The surface that the binder covered was a long, mostly helical face of the target, a DUF5082 domain-containing protein from Anaerosacchariphilus polymeriproducens. A strip of nonpolar side chains ran along it, with an acidic patch at one end and a loop at the other. The binder, a 71-residue miniprotein, laid two helices along this face.

Target sequence: MACRCNDIAGCKADIEDLKTAKGYLTELITLDTQVEQGLTAIVGYSQSAFTTKNLDLLEGNEKKVNDQVTSTLSNILTRIETEITTLETQSLVELEREDKQTHQEEKKNEA

Starting binder: MSLVELLERLIEILEEHIELFARFIEEAGERERVVAERLEEALAPPTGELERLRAARRAAARVERRRRRRR

Modelled complex:
């Protein structure tokens, strides 16, 4: 029975990469607010440079992007959290248990 | 849908937004430089968001490649 050392290392690497992705995505939530605030601050300055139609287009696009980012990002984060939990509480636990059994069997055979 | 495909969709949404802003900056810059400069400042946060999305996609892709090798 082969040890599970390589599978354990792969599972741990998957967990770390998923945690890395989560970290980057969590930072996005605060940036959406900054974009919306930045656009709002510009509107008064931009009235001489843009028509009312162009200002409406900018505001409409900003709302569309904010709604789509919020919805899609929530879905992605839920998927990542669920996958991390599964790997940490089920997959890795089972791999470590199987690896330990392999080493215990090797000790008995050597004795 | 895979995690990488979801991230790619989000990247596309943000890329389209940045392209729209760039067109408006160019139009404003021809008419009023101060407004164009302020719009350029407003693009810094979306650009940072795009780079973070790309980094997250790279991490998710590493997981996907590692799993494919194990199959």
């Amino acid at each position: 029975m082969a040890c599970r050392c390589n599978d354990i290392a792969g599972c741990k690497a998957d967990i770390e990469d998923l945690k890395t992705a989560k970290g980057y995505l969590t930072e996005l939530i605060t940036l959406d607010t900054q974009v919306e605030q930045g656009l709002t601050a510009i509107v008064g300055y931009s009235q001489s440079a843009f028509t009312t139609k162009n200002l409406d287009l900018l505001e409409g696009n900003e709302k569309k992007v904010n709604d789509q980012v919020t919805s899609t990002l929530s879905n992605i984060l839920t998927r990542i959290e669920t996958e991390i939990t599964t790997l940490e509480t089920q997959s890795l636990v089972e791999l470590e248990r199987e690896d330990k059994q392999t080493h215990q069997e090797e000790k008995k055979n050597e004795a | 849908m895979s995690l990488v495909e979801l991230l790619e969709r989000l990247i596309e949404i943000l890329e389209e937004h940045i392209e729209l802003f760039a067109r408006f900056i160019e139009e404003a810059g021809e008419r009023e430089r101060v407004v164009a400069e302020r719009l350029e400042e407003a693009l810094a946060p979306p650009t940072g968001e795009l780079e973070r999305l790309r980094a997250a996609r790279r991490a998710a892709a590493r997981v996907e490649r590692r799993r494919r090798r194990r199959r």

The structures and all effects on binding described here are a model's predictions, not measurements. Each variant made one change to the best design so far, called the parent.

## Variant 1: L39I

L39I, in the binder's second helix, ranked about the same as the starting design. The leucine had packed against target I42 and F50, and isoleucine kept both partners. The two side chains are equally large and similarly nonpolar, so moving the branch point apparently mattered little here.

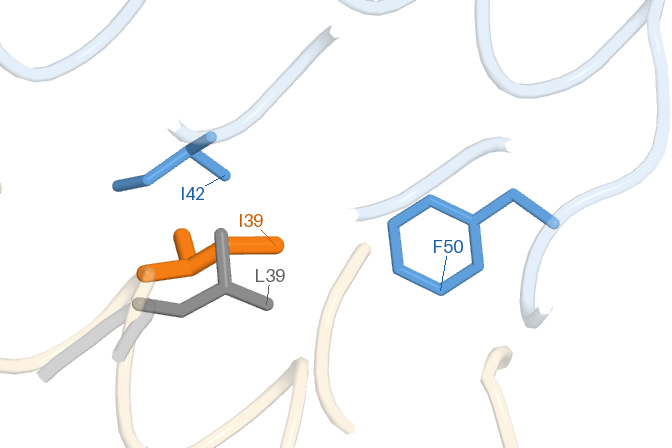
L39I beside target I42 and F50, with the old side chain in gray, the new one in orange and target residues in blue. Here and below, any dashes link polar atoms that lie close in one sampled model; the description keeps to bonds found in a majority of the models.

## Variant 2: G48A

G48A left the ranking essentially unchanged. This glycine in the second helix had no consistent contact with the target, whereas the alanine methyl reached target L31. Alanine also generally suits a helix better than glycine, but neither feature brought a clear benefit, and the change was not kept.

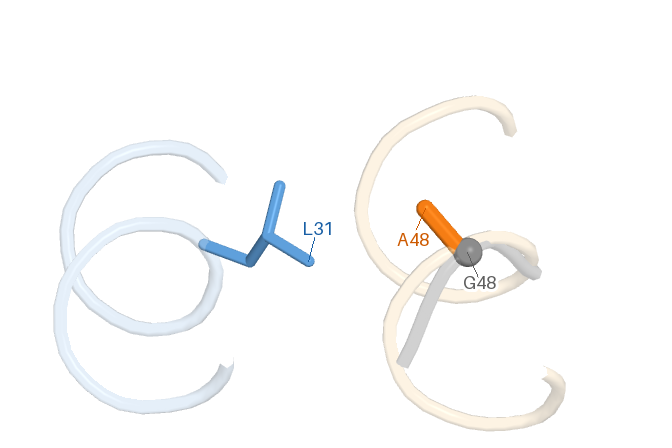
G48A with target L31.

## Variant 3: R52E

Reversing a charge on the second helix with R52E made no real difference to the ranking. The arginine had rested on target Y24 and formed a salt bridge with target E27. Glutamate still rested on Y24, but now put a negative charge near that acid. The salt bridge therefore looked dispensable, perhaps because water screened the charges.

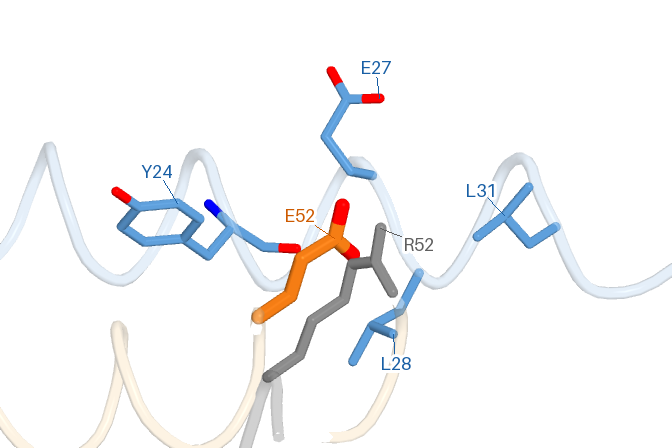
R52E among target Y24, E27, L28 and L31.

## Variant 4: L39F

L39F ranked level with the parent. Phenylalanine kept the leucine's contacts with target I42 and F50 and extended to target L58, while binder V35 lost its contact with target S46. Together with the isoleucine variant, this suggested that the site accepted nonpolar side chains of several shapes without rewarding extra bulk.

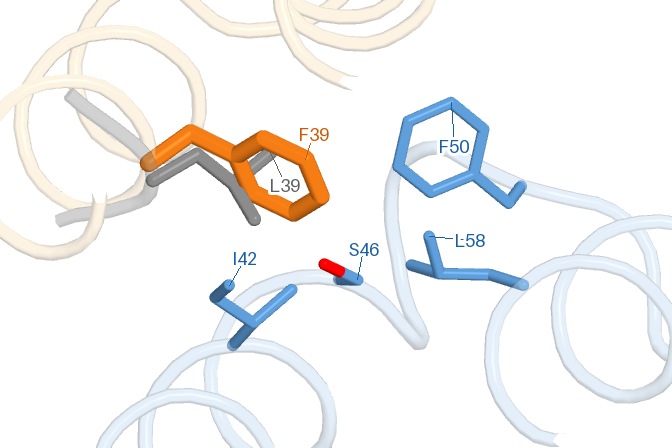
L39F with target I42, S46, F50 and L58.

## Variant 5: R62F

With R62F, the design ranked neither better nor worse. The arginine, late in the second helix, had both packed against target D17 and formed a salt bridge with it. The ring retained only the packing. Binder R66 also paired with D17 in the parent, which may explain why this charge could be spared.

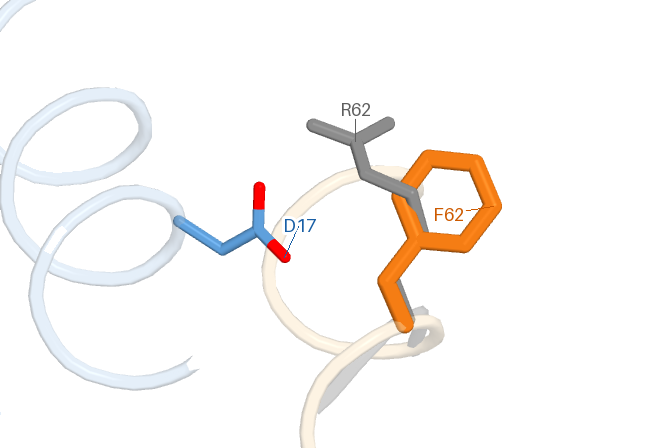
R62F next to target D17.

## Variant 6: R66Y

R66Y ranked far worse than the parent. One helical turn beyond position 62, this arginine had lain against target A13 and bridged both D14 and D17 in the target's acidic patch. Tyrosine did none of this and merely grazed target L95 in an altered pose. Binder R67 also lost its salt bridge to D14, and binder R62 its packing on D17.

A long, positive side chain that reached both aspartates probably anchored this end of the helix, although the tyrosine's shape may have added to the damage. The starting design remained the parent.

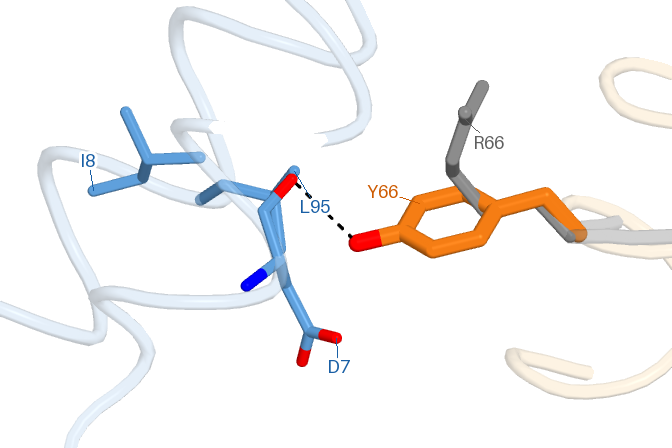
R66Y with target D7, I8 and L95, shown with the old binder superimposed on the new pose.

## Variant 7: R70Q

R70Q, near the binder's C-terminus, held about the same rank. The arginine's salt bridge with target D14 disappeared, and glutamine found no lasting partner. Contacts appeared elsewhere, including a salt bridge from binder E16 to target K64, so compensation was possible. Binder R66 and R67 were also still available to D14.

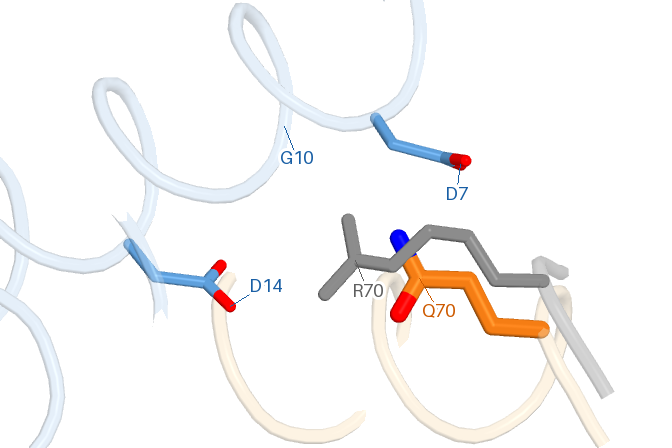
R70Q near target D7, G10 and D14.

## Variant 8: L53K

The ranking became far worse with L53K, and the change was discarded. The leucine, midway along the second helix, had packed against target L28 in the nonpolar strip. With lysine, the model could not place the binder with confidence, so there were no reliable new contacts to read. A likely explanation was the cost of pulling a charged group out of water and into a hydrophobic seam.

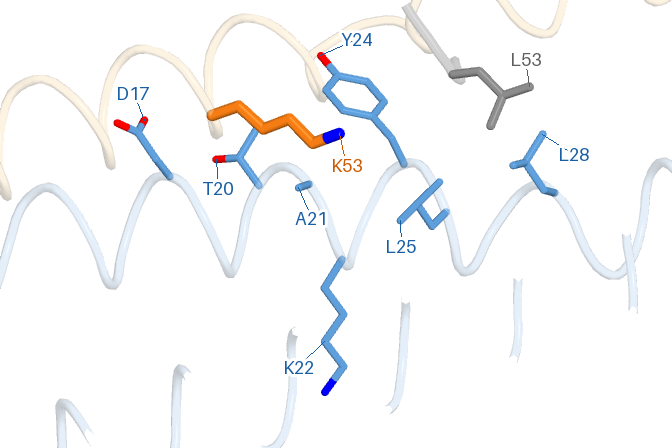
L53K superimposed on the earlier design's pose, with target residues including A21, Y24, L25 and L28.

## Variant 9: R70N

R70N ranked on a par with the parent. Like glutamine before it, asparagine gave up the salt bridge to target D14 and made no stable contact of its own. This time nothing was gained elsewhere, which strengthened the inference that the charge at position 70 was optional.

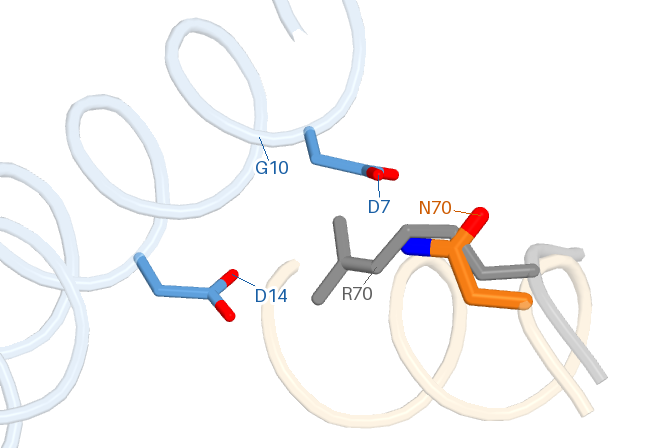
R70N alongside target D7, G10 and D14.

## Variant 10: L6N

Changing the start of the first helix with L6N did not shift the ranking appreciably. Both the leucine and the smaller, polar asparagine packed against target I76. Binder L3 and L7 also covered I76 in the parent, so position 6 may have been a partly exposed edge with little need to be hydrophobic.

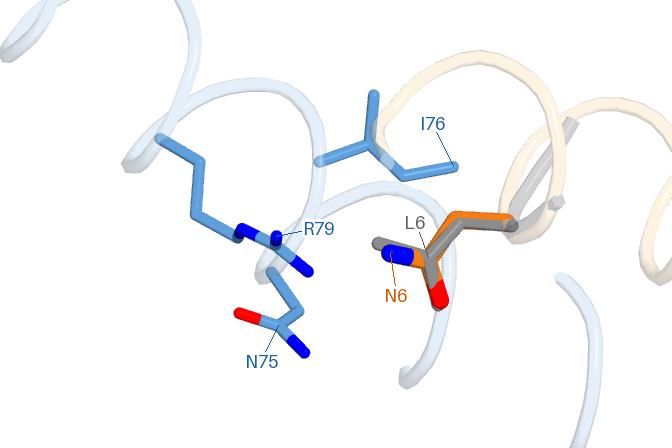
L6N with target N75, I76 and R79.

## Variant 11: P45S

P45S ranked much like the parent. The proline, in the second helix, had packed against target V35, which the serine only brushed. Serine restores the backbone NH that proline lacks but offers less nonpolar surface. Either these effects offset each other or both were small.

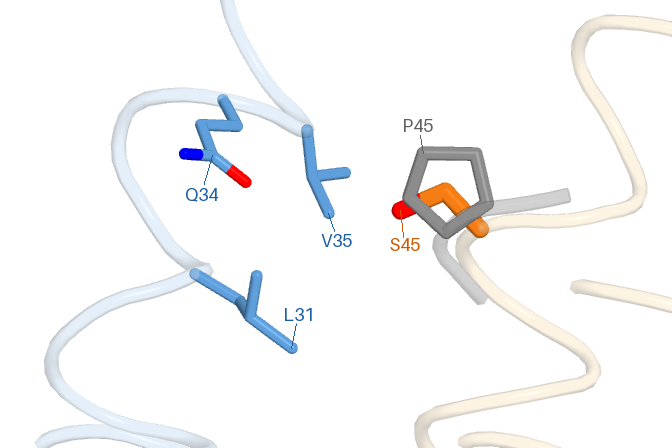
P45S near target L31, Q34 and V35.

## Variant 12: P46E

P46E ranked better and became the new parent. This neighboring proline in the second helix had also packed against target V35. Glutamate preserved that contact but brought its charge close to target E62, and binder F21 lost its packing on target L58.

The contacts did not explain the gain. One possibility was that glutamate, which fits helices well, relieved backbone strain from the consecutive prolines. If so, the benefit was particular to this position or replacement, since P45S had not helped.

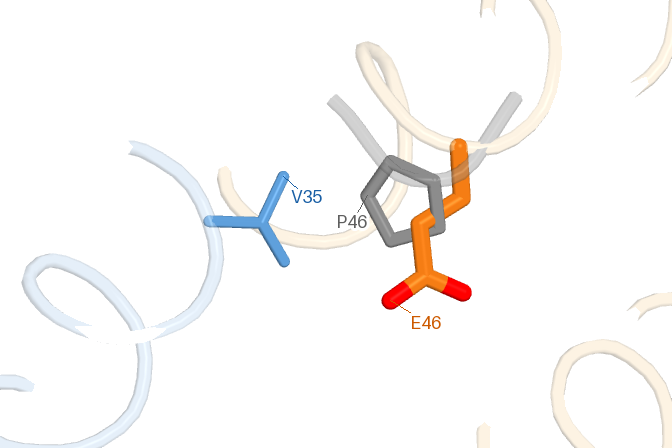
P46E against target V35.

## Variant 13: A42M

A42M, made on the parent carrying E46, ranked about the same. The alanine in the second helix had scarcely reached target V35 and I42, while methionine packed against target G38 and I42. However, binder P45 and E46 lost contact with target V35, and binder F21 with target L39. The longer side chain seemed to trade packing in one place for packing in another.

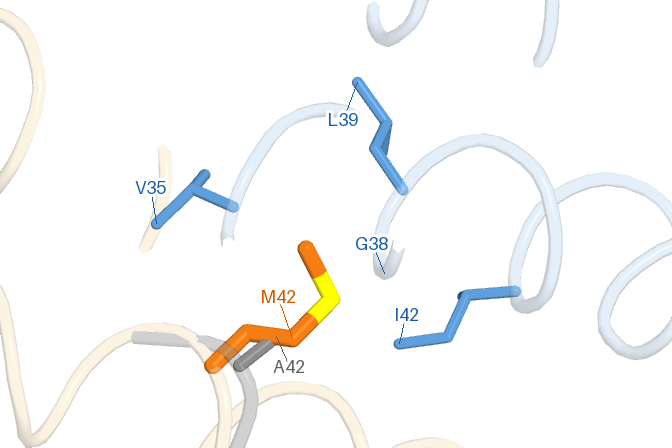
A42M among target V35, G38, L39 and I42.

## Variant 14: I13L

The design ranked better with I13L, which was carried forward together with P46E. In the parent, this isoleucine in the first helix had packed against target Q68. Leucine kept that contact and added target V69. Farther along, binder E16 and L20 gained packing on target V65, binder H17 reached target N66, and binder E46 no longer lay near target E62.

Leucine branches farther from the backbone than isoleucine and favors helices more. Its shape plausibly let the first helix settle more snugly against the target, with no added bulk.

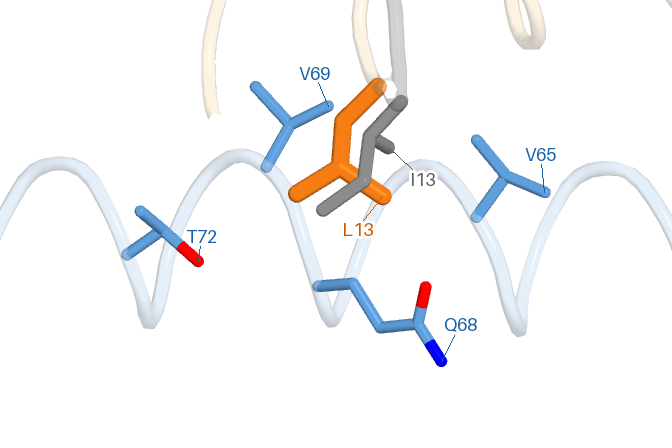
I13L with target V65, Q68, V69 and T72.

## Variant 15: L6E

L6E produced no clear change in rank against the updated parent. Glutamate maintained the leucine's packing on target I76 and added both packing and a salt bridge with target R79, while contacts around binder F21 and F24 were reshuffled. The charges were complementary, but exposed ion pairs often yield little because both partners are already well hydrated. The parent kept its leucine.

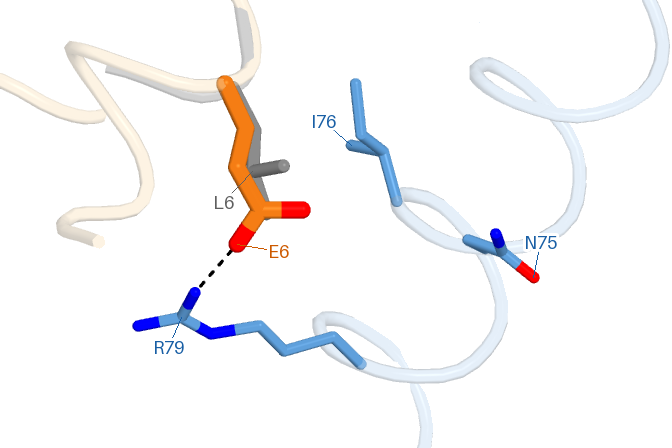
L6E beside target N75, I76 and R79.

## Variant 16: H17F

H17F ranked far worse and was dropped. In the middle of the first helix, the histidine had hydrogen-bonded to target E36 and E62 while packing against target E62, V65 and N66. Phenylalanine kept V65 and contacted target V35 and L39 instead, with no hydrogen bonds. Binder E16 and L20 also lost their packing on V65.

The site evidently needed more than an aromatic ring. Histidine's ring nitrogens can satisfy polar groups within an interface, and phenylalanine probably left the glutamates without a partner while disturbing the fit of the helix.

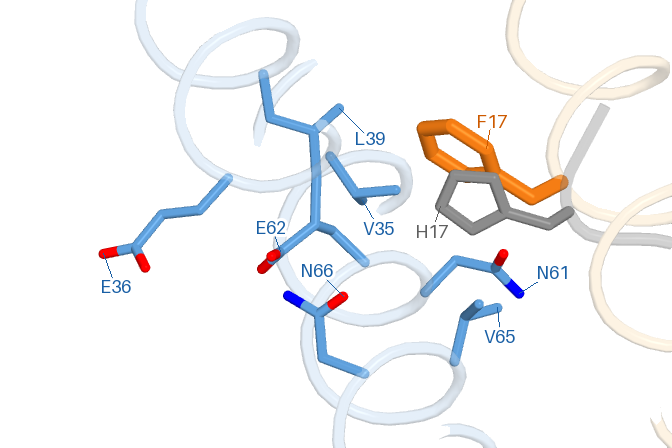
H17F surrounded by target V35, E36, L39, N61, E62, V65 and N66.

## Variant 17: A59K

For A59K, the ranking stayed roughly where it was. The alanine in the second helix had touched target D17, and lysine added a salt bridge to it and packing on target T20. Earlier in that helix, binder A42, P45 and E46 lost contacts. With binder R62 and R66 already serving D17, another positive charge may have had little to offer.

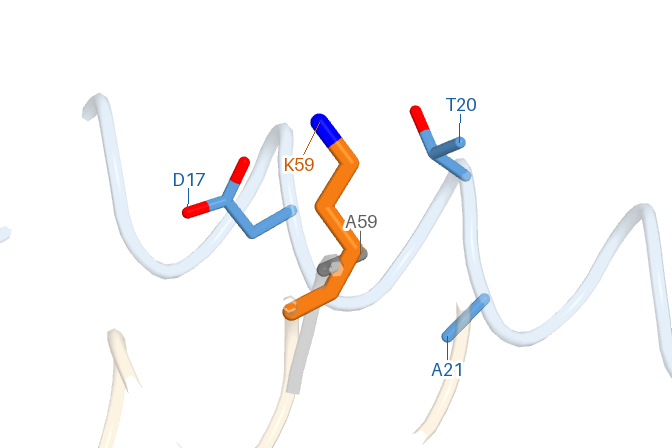
A59K with target D17, T20 and A21.

## Variant 18: L13A

L13A ranked worse, so the leucine stayed. It had packed against target Q68 and V69, whereas alanine made only glancing contact with target V65 and Q68. Binder L10 also lost target L73 and I76, and binder E16 lost V65. Alanine is an excellent helix former, so this result suggested that leucine's advantage involved filling space at the interface and went beyond helix stability alone.

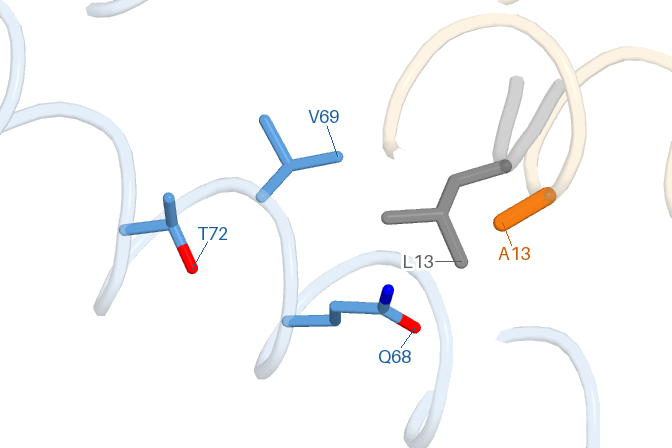
L13A facing target Q68, V69 and T72.

## Variant 19: E27K

E27K, near the end of the binder's first helix, ranked about equal to the parent and was not adopted. The glutamate had packed against target F50 and N54 and hydrogen-bonded to N54 and the backbone of target T51. Lysine made no persistent contact, though binder R31 gained packing on F50 and binder F24 on target L55. The hydrogen bonds beside the target's loop appeared to be expendable or easily offset.

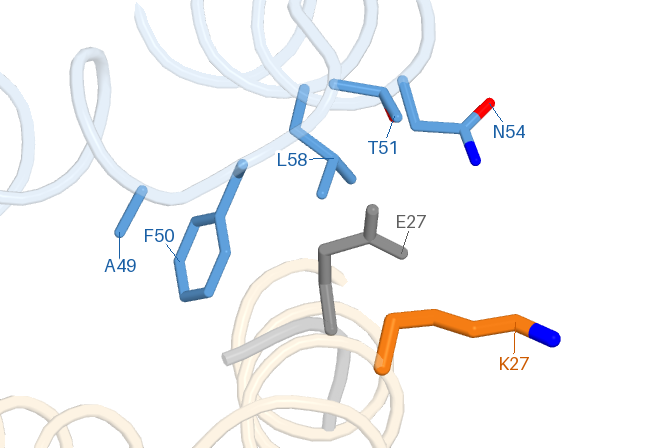
E27K near target A49, F50, T51, N54 and L58.

## What the predictions favored

The best design overall carried P46E and I13L. It ranked better than the start, and its interface was predicted with confidence.

Final binder: MSLVELLERLIELLEEHIELFARFIEEAGERERVVAERLEEALAPETGELERLRAARRAAARVERRRRRRR

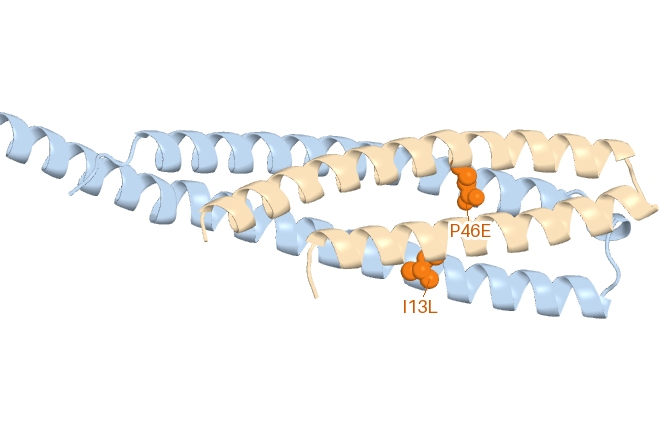
The final complex, with the target in pale blue, the binder in pale orange and the changed side chains, L13 and E46, as orange spheres.

On the first helix, the predictions favored leucine at binder position 13, against target Q68 and V69, over isoleucine or alanine. At position 17 they favored histidine, hydrogen-bonded to target E36 and E62. On the second helix, they favored a nonpolar leucine at 53 against target L28 and an arginine at 66 spanning target D14 and D17. Glutamate was preferred to proline at 46, possibly for the backbone's sake. Binder L7, L10, F21 and F24 also lined the nonpolar strip, but their importance was not tested.

Binder positions 6, 27, 39, 42, 45, 48, 52, 59, 62 and 70 tolerated the replacements tried, one at a time, and extra packing or salt bridges there brought no predicted gain in binding. The changes to avoid, according to the predictions, were shrinking the side chain at 13, replacing the polar ring at 17 with a nonpolar one, putting a charge into the hydrophobic contact at 53, and exchanging the arginine at 66 for an uncharged ring.